# Fitting an antibody Fv to a 2Fe-2S ferredoxin domain

A loop rich in glycine and cysteine offers few large side chains to grip, and the helices beside it mix greasy patches with acidic groups that are costly to strip of water. This is the problem posed by the target, a bacterial 2Fe-2S ferredoxin-type domain-containing protein.

Target sequence: MPQVHWIMSNGDRVSDDVNDGTNLMDAAQMNGIPGVAGECGGCLSCATCHVYVDEAWLAACPPMDEVENAMLDIVIAPRQSGSRLSCQLIASAVLDGIVLHVPD

Starting Fv: VH: EVQLVQSGAEVKKPGSSVKVSCKASGGSFSNYAVLWVRQAPGQGLEWMGGIVPILGLTNYAQKFQGRVTITADESTSTAYMELSSLRSEDTAVYYCARPTDDPDDNLIWGQGTLVTVSS VL: NFMLTQPHSVSESPGKTVTISCTRSSGDGNVPPGYWYQQRPGSAPTTVIYRFKERPSGVPDRFSGSIDSSSNSASLTISGLKTEDEADYYCQSNDYSKGLVVFGGGTKLTVL

Folding the sequences together gives this model.
């Protein structure tokens, strides 16, 4: 089970072992992480699952597609180089230990 | 508080098209997905597709791909669902829904639009 | 793609407790359904559970959601049943990789 780490804007850290195949937005919601909500209607939800992937983990993430890239331009928190929609990140061995910073 | 008001009931002939509107008021429109769900008499909820208005980004259920077109007009805060090549099985109540601005709720739903397809 | 399976119907007496199950078929994204809707006859659906276990404002605390990741399932539990709870109940989950929304087939709750 890959381990996932969330770091809140206040510095608090939550970690969990996540089943393979679970998207990291759902994993955050199961762990009660504030600011990672997925109240979407089947389209990528704007601003609700946005996270900053820690610099050490950027290369391990799959490339974003055109849709994710477009949605990241309309998120509430500022877009940064590590910005991803966490619903597009899937727990796997490649991401074991991934660190995600939750936007304020 | 966001409210969704849909267009009125319609009676259609087989082979024709229907276009249902869904007007949002009392909140933001462009950044929130609008989804369309239908319910045939005595049946469950069936997702048809959705749109993110600011991007014009659509996703359609495979069952309806090629027959459904979902659009949005940001200037009027209105989403539209058009279903073509109607058949009697398309008789249903058609709902629009979208996330609320309030993080305590998941979806708000329009009142529903009955579309009856009969010869 | 995946399916959500619910029992067709459940029934129970006023004051008792009922549990409605929802099981996700196997596939990518082994996450139980996180959303539940109530639909009374002639009305649009309303949310009773979101984000796996959260209740919207105005939903009584006798409604609760739970998940079991090992069986890839979710349950809606309604305690202290009232006749007004008689409705159809739908679970929902998403496939975020394809941008798809999936509803369960619905469960008719009868309060006898």
């Amino acid at each position: 089970m890959p381990q996932v780490h969330w770091i809140m804007s206040n510095g608090d850290r939550v970690s969990d072992d996540v089943n393979d195949g679970t998207n990291l937005m759902d994993a955050a919601q199961m762990n009660g992480i504030p600011g990672v909500a997925g109240e979407c209607g089947g389209c990528l939800s704007c601003a609700t699952c946005h996270v900053y992937v820690d610099e050490a983990w950027l290369a391990a993430c799959p490339p974003m597609d055109e849709v994710e890239n477009a949605m990241l331009d309309i998120v509430i928190a500022p877009r940064q180089s590590g910005s991803r929609l966490s619903c597009q990140l899937i727990a796997s061995a490649v991401l074991d230990g991934i660190v995600l910073h939750v936007p304020d | 508080e966001v409210q969704l008001v849909q267009s009125g009931a319609e009676v259609k002939k087989p082979g024709s098209s229907v276009k249902v509107s869904c007007k949002a008021s009392g909140g933001s429109f462009s950044n929130y997905a609008v989804l369309w769900v239908r319910q045939a008499p005595g049946q469950g909820l069936e997702w048809m597709g959705g749109i993110v208005p600011i991007l014009g980004l659509t996703n359609y259920a495979q069952k309806f791909q090629g027959r459904v077109t979902i659009t949005a007009d940001e200037s009027t805060s209105t989403a539209y669902m058009e279903l073509s090549s109607l058949r009697s099985e398309d008789t249903a109540v058609y709902y629009c829904a979208r996330p609320t601005d309030d993080p305590d709720d998941n979806l708000i739903w329009g009142q529903g639009t009955l579309v009856t397809v009969s010869s | 793609n995946f399916m959500l399976t619910q029992p067709h119907s459940v029934s129970e007496s006023p004051g008792k407790t009922v549990t409605i199950s929802c099981t996700r078929s196997s596939g990518d994204g082994n996450v139980p359904p996180g959303y539940w809707y109530q639909q009374r006859p002639g009305s649009a659906p309303t949310t009773v559970i979101y984000r796996f276990k959260e209740r919207p404002s105005g939903v009584p605390d006798r409604f609760s959601g739970s998940i079991d990741s090992s069986s890839n399932s979710a349950s809606l539990t309604i305690s202290g049943l009232k006749t007004e709870d008689e409705a159809d109940y739908y679970c929902q989950s998403n496939d975020y990789s394809k941008g798809l929304v999936v509803f369960g087939g619905g469960t008719k709750l009868t309060v006898l």

All structures and binding changes here are computed, not measured. Binder residues are labeled heavy or light and numbered sequentially along each chain. Each mutant is built on, and compared with, the best design so far, called the incumbent.

## Light CDR3 and the nearby framework

When light Y50R/Y96L is modeled, the complex is about as stable as the starting one. Light R50 forms a salt bridge with target E39, where tyrosine has no lasting contact, while light 96 trades target M25 and C87 for N23 and G42. A gain may offset a loss, or both substitutions may be neutral.

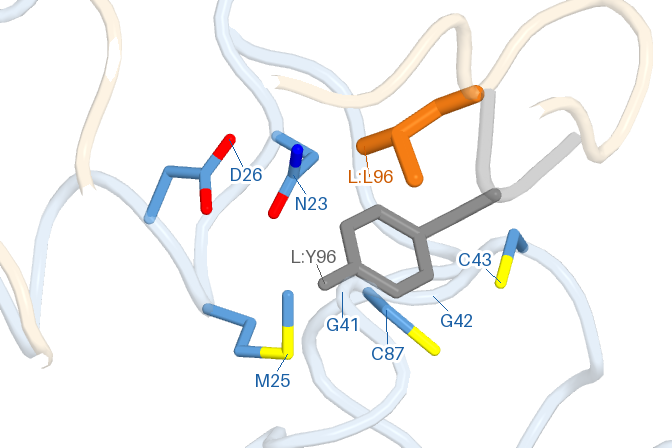
Light Y96L near target N23, M25, G42 and C87, with the old side chain gray, the new one orange and target residues blue. In every panel, a dashed line is a polar contact in that particular model; a bond that most other predictions lack is treated as absent in the text.

## Heavy CDR1 and the light-chain loops

The heavy Y32W change seems to do nothing for predicted binding. The larger ring reaches target T48, whereas tyrosine has no consistent partner, but the extra contact apparently adds little.

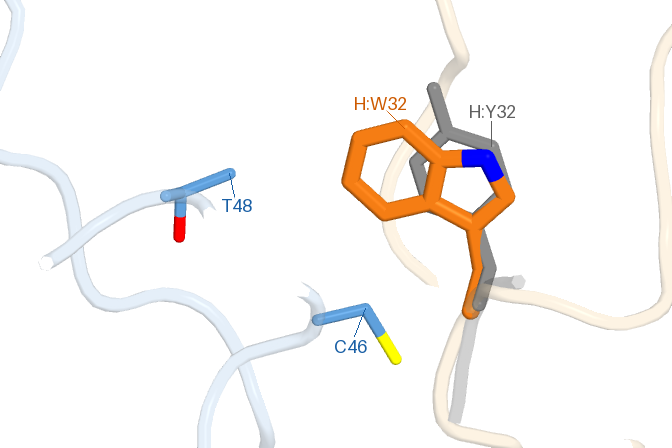
Heavy Y32W beside target C46 and T48.

Bearing heavy A33G, the Fv is predicted to bind with similar strength. Removing the methyl group exchanges a glancing contact with target C43 for one with S45. Heavy L55 and L57 also settle against target I74 and L44, respectively, without evident benefit.

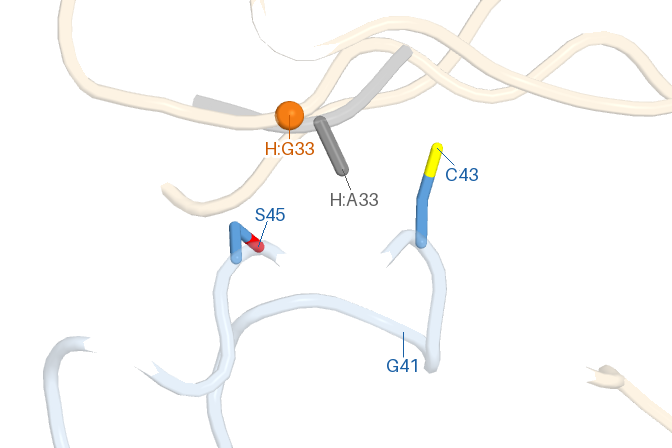
Heavy A33G with target G41, C43 and S45.

Once light N30Q/N94S is made, the Fv is expected to grip about as tightly as the incumbent. Light 30 stays at the fringe. Light N94 only grazes the target loop, while the shorter serine hydrogen-bonds to the backbone of target G41 and G42. Such bonds may merely replace bonds to water.

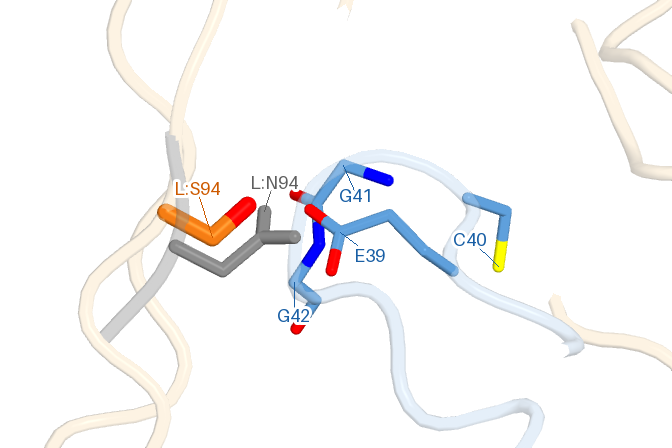
Light N94S beside target E39 through G42.

For heavy N31F with light G29A, predicted affinity is essentially unaltered. The phenyl ring turns a faint contact with target I74 into nonpolar packing, and heavy N59 meets target C43. Light 29, however, loses its backbone hydrogen bond to target G21, so the effects may cancel.

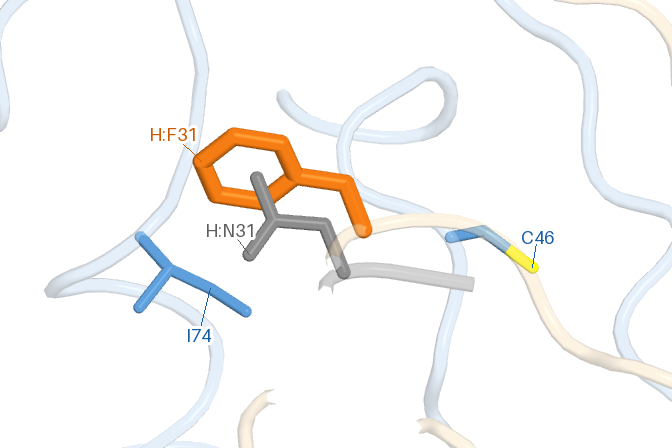
Heavy N31F near target C46 and I74.

## The CDR2 loops

When heavy N59S with light R51T is modeled, the complex is destabilized. In the incumbent, heavy N59 skims target C43 and light R51 lies against target Q29. Shorter side chains might forfeit these contacts, but the mutant has no reliable pose in which to check.

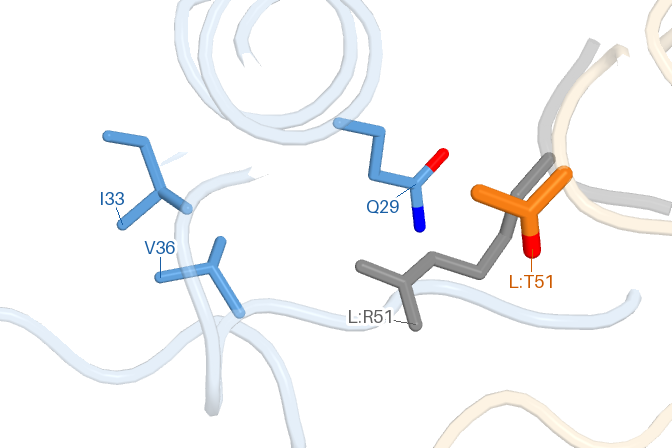
Light R51T with target Q29, I33 and V36.

The heavy I51L change seems to hurt predicted binding. Heavy I51 has no persistent target contact and the mutant's placement is uncertain, so contacts do not explain the result. The isoleucine may support its loop from within.

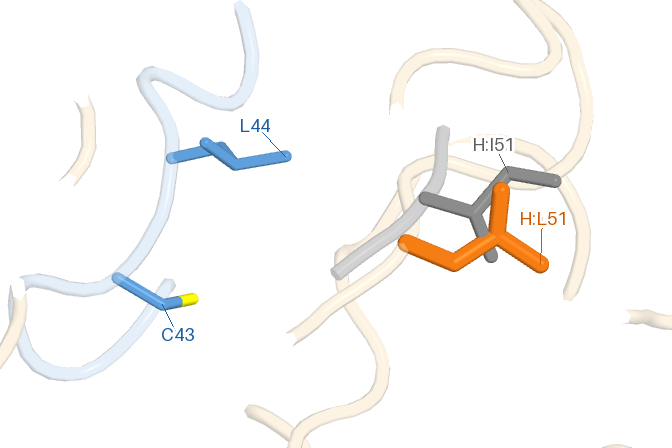
Heavy I51L with target C43 and L44.

Bearing heavy I54V/L55F, the Fv is predicted to bind less strongly. Heavy I54 normally rests on target I74, and heavy L55 on target A70 and M71. A shorter branch and a bulky ring may fit this nonpolar helix face poorly, though the modeled geometry is too uncertain to say.

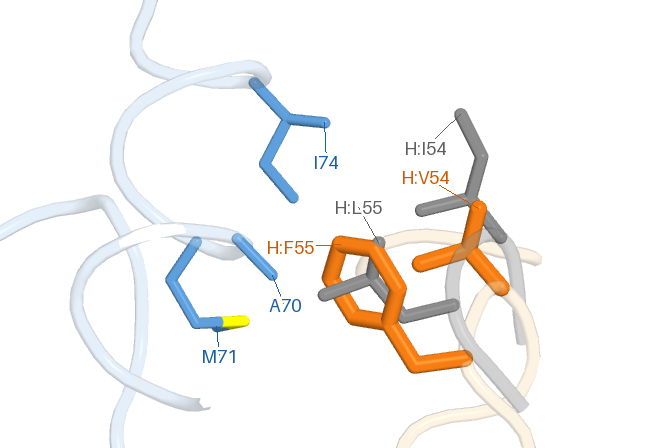
Heavy I54V/L55F near target A70, M71 and I74.

## The CDR3 loops

Once heavy D105H is made, the expected grip roughly matches the incumbent's. Histidine reaches target A37 and T48, where aspartate has no regular partner. Again, touching target T48 brings no clear reward, and the starting Fv remains the incumbent.

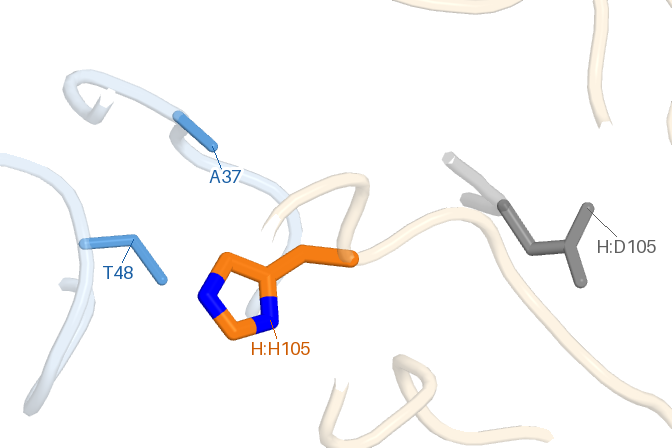
Heavy D105H near target A37 and T48, with the old binder laid onto the new pose.

For light G99Y, predicted affinity is improved. Glycine only brushes target C43, but tyrosine packs against target L44, D65, V67 and Q88 and hydrogen-bonds to D65 and Q88. Heavy L55 also gains target I74. A nonpolar ring with a polar tip plausibly suits this mixed surface, covering greasy side chains while giving polar ones a partner. This mutant becomes the incumbent.

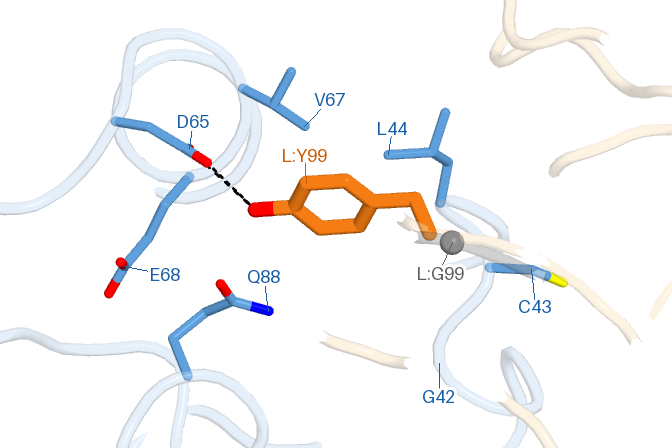
Light G99Y among target L44, D65, V67 and Q88.

## The flanks of the target loop

When heavy N31R with light Y50H is modeled, the complex is stabilized. Heavy N31 only grazes target S45 and I74, whereas the longer arginine hydrogen-bonds to the backbone of target I74. Light H50 adds a hydrogen bond to target E39 that tyrosine lacks. This comparison alone cannot divide the credit, and both substitutions are carried forward.

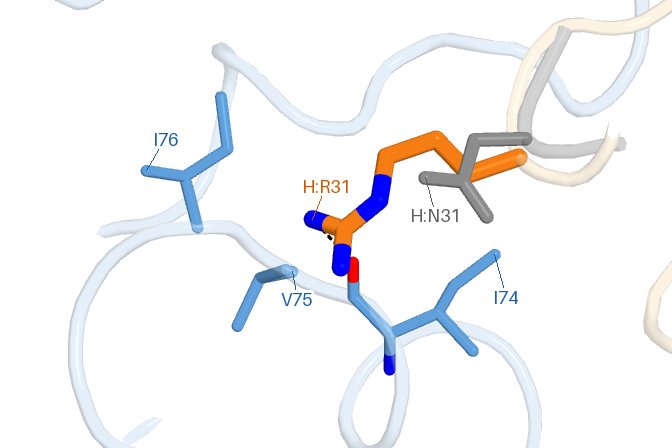
Heavy N31R beside target I74, V75 and I76.

The light Y35H/Y96R change seems to weaken predicted binding. Light 35 shifts from marginal contacts with target Q29, G38 and E39 to one with C40. Light R96 keeps the contacts with target M25, C87 and Q88, adding packing on N23 and a salt bridge to D26. Partly burying a charge may cost more than the bridge repays, although the histidine could also be responsible.

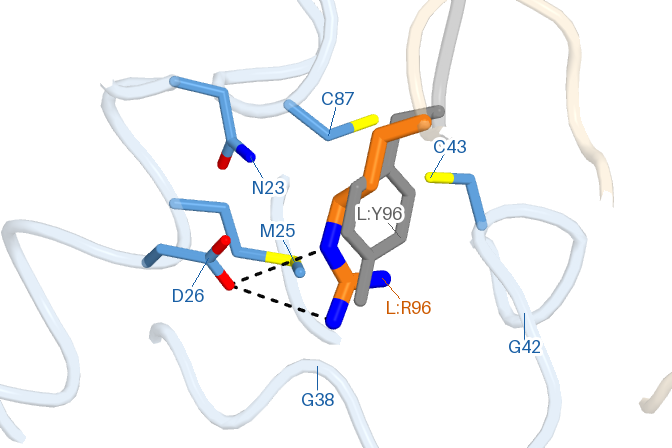
Light Y96R with target N23, M25, D26 and C87.

## Around the glycine and cysteine loop

Bearing light N94G/V101M, the Fv is predicted to bind more strongly. Both original side chains lean on target G42. Light G94 instead makes a backbone-to-backbone hydrogen bond with target G41, and light M101 reaches target C43. Heavy W47 gains packing on target C43, and light Y35 on target G41. Glycine may let the loop approach while flexible methionine fills the adjacent space. The pair enters the incumbent together.

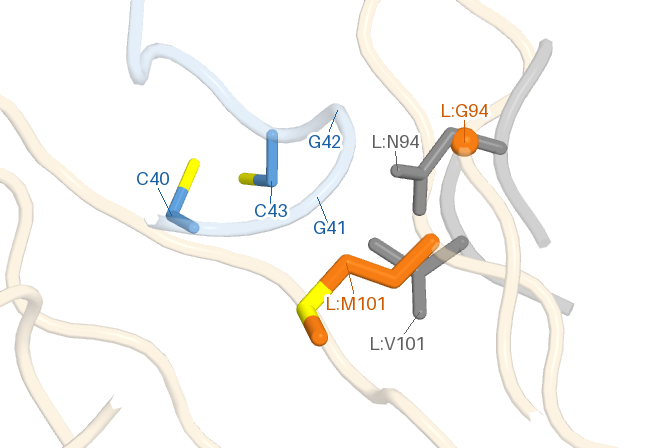
Light N94G/V101M beside target C40 through C43.

Once heavy G50E and light Y96F are made, the Fv is expected to hold about as tightly as the incumbent. Glutamate packs against target C43 and L44 and bonds to the backbone of L44, which glycine scarcely reaches. Light F96 retains tyrosine's contacts and adds target C46, suggesting that the hydroxyl is dispensable. Light L100 gains a backbone bond to target G42, but heavy W47, L57 and N59 lose packing, perhaps evening the balance.

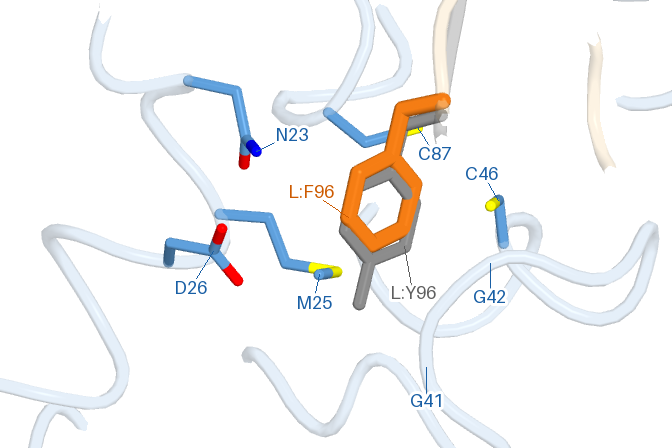
Light Y96F among target N23, M25, C46 and C87.

For heavy L35S with light D28N, predicted affinity is little changed. Serine gives up most of leucine's contact with target C43, and light 28 engages the target in neither form. That leucine contact appears expendable.

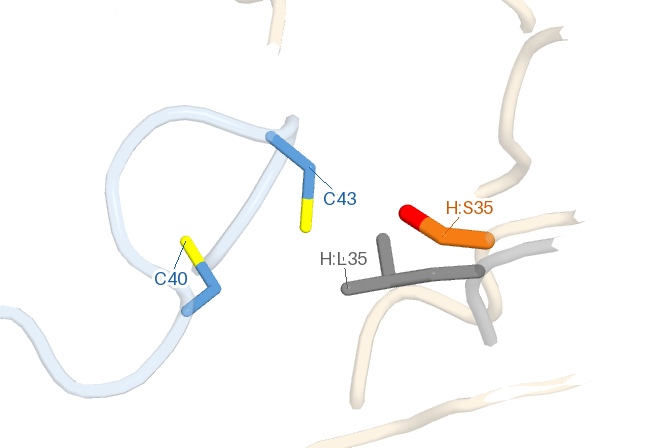
Heavy L35S near target C40 and C43.

## The neighbors of target E39 and L44

When the reversion light H50Y is modeled, the complex is essentially unaffected, although the hydrogen bond to target E39 disappears. This suggests that heavy N31R supplies most of the earlier paired gain. The incumbent keeps light H50.

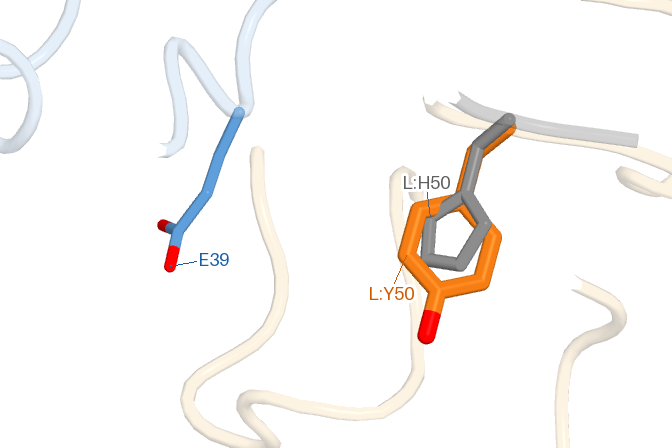
Light H50Y beside target E39.

The heavy A33D change seems to make no difference to predicted binding. Like alanine, aspartate rests on target L44, and it adds a hydrogen bond to that residue's backbone. Heavy L57 loses its own contact with target L44, which may offset the bond.

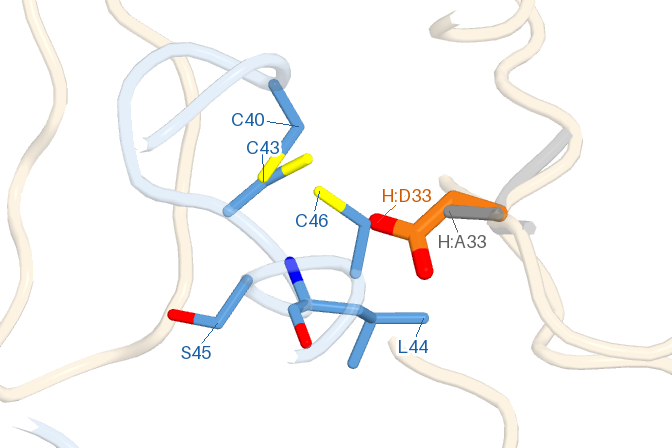
Heavy A33D with target C43, L44 and S45.

Bearing heavy I51D and light Y96R, the Fv is predicted to bind far less strongly. Heavy 51 hardly meets target L44 in either form. Light R96 keeps target M25, G42, C87 and Q88 but loses N23 and G41. Heavy L57 also loses packing on target M71, and light Y99 on target D65. Aspartate may disturb heavy CDR2 internally while arginine fits poorly at the interface, but neither substitution is tested alone.

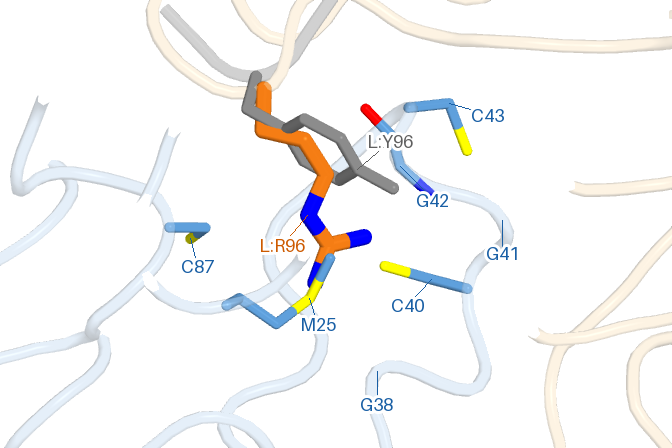
Light Y96R near target M25, G41, G42 and C87.

## The whole interface

The best design carries heavy N31R and light Y50H/N94G/G99Y/V101M. It is predicted to bind far better than the start, with moderate confidence in the modeled interface.

Final Fv: VH: EVQLVQSGAEVKKPGSSVKVSCKASGGSFSRYAVLWVRQAPGQGLEWMGGIVPILGLTNYAQKFQGRVTITADESTSTAYMELSSLRSEDTAVYYCARPTDDPDDNLIWGQGTLVTVSS VL: NFMLTQPHSVSESPGKTVTISCTRSSGDGNVPPGYWYQQRPGSAPTTVIHRFKERPSGVPDRFSGSIDSSSNSASLTISGLKTEDEADYYCQSGDYSKYLMVFGGGTKLTVL

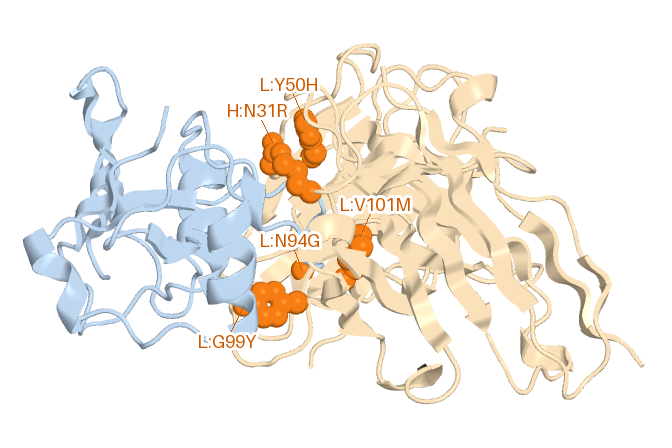
The final complex, with the target pale blue, the binder pale orange and side chains that differ from the start as orange spheres.

The predictions most clearly favor tyrosine at light 99, spanning nonpolar target L44 and V67 and polar D65 and Q88. They favor light G94 and M101 as a pair, presenting backbone to target G41 and a flexible nonpolar chain to target C43. They also favor a long arginine at heavy 31, which lies against target I76 in the final model.

Around these positions, the models support keeping aliphatic heavy I54, L55 and L57 on the target helix, and an uncharged, hydrophobic side chain at light 96 over target M25 and C87. They disfavor replacing heavy I51, even with leucine. Light Y96R, light Y35H, heavy I54V/L55F and heavy N59S with light R51T also look best avoided, though that evidence comes only from pairs. Extra contacts with target T48 or E39 bring no clear predicted gain.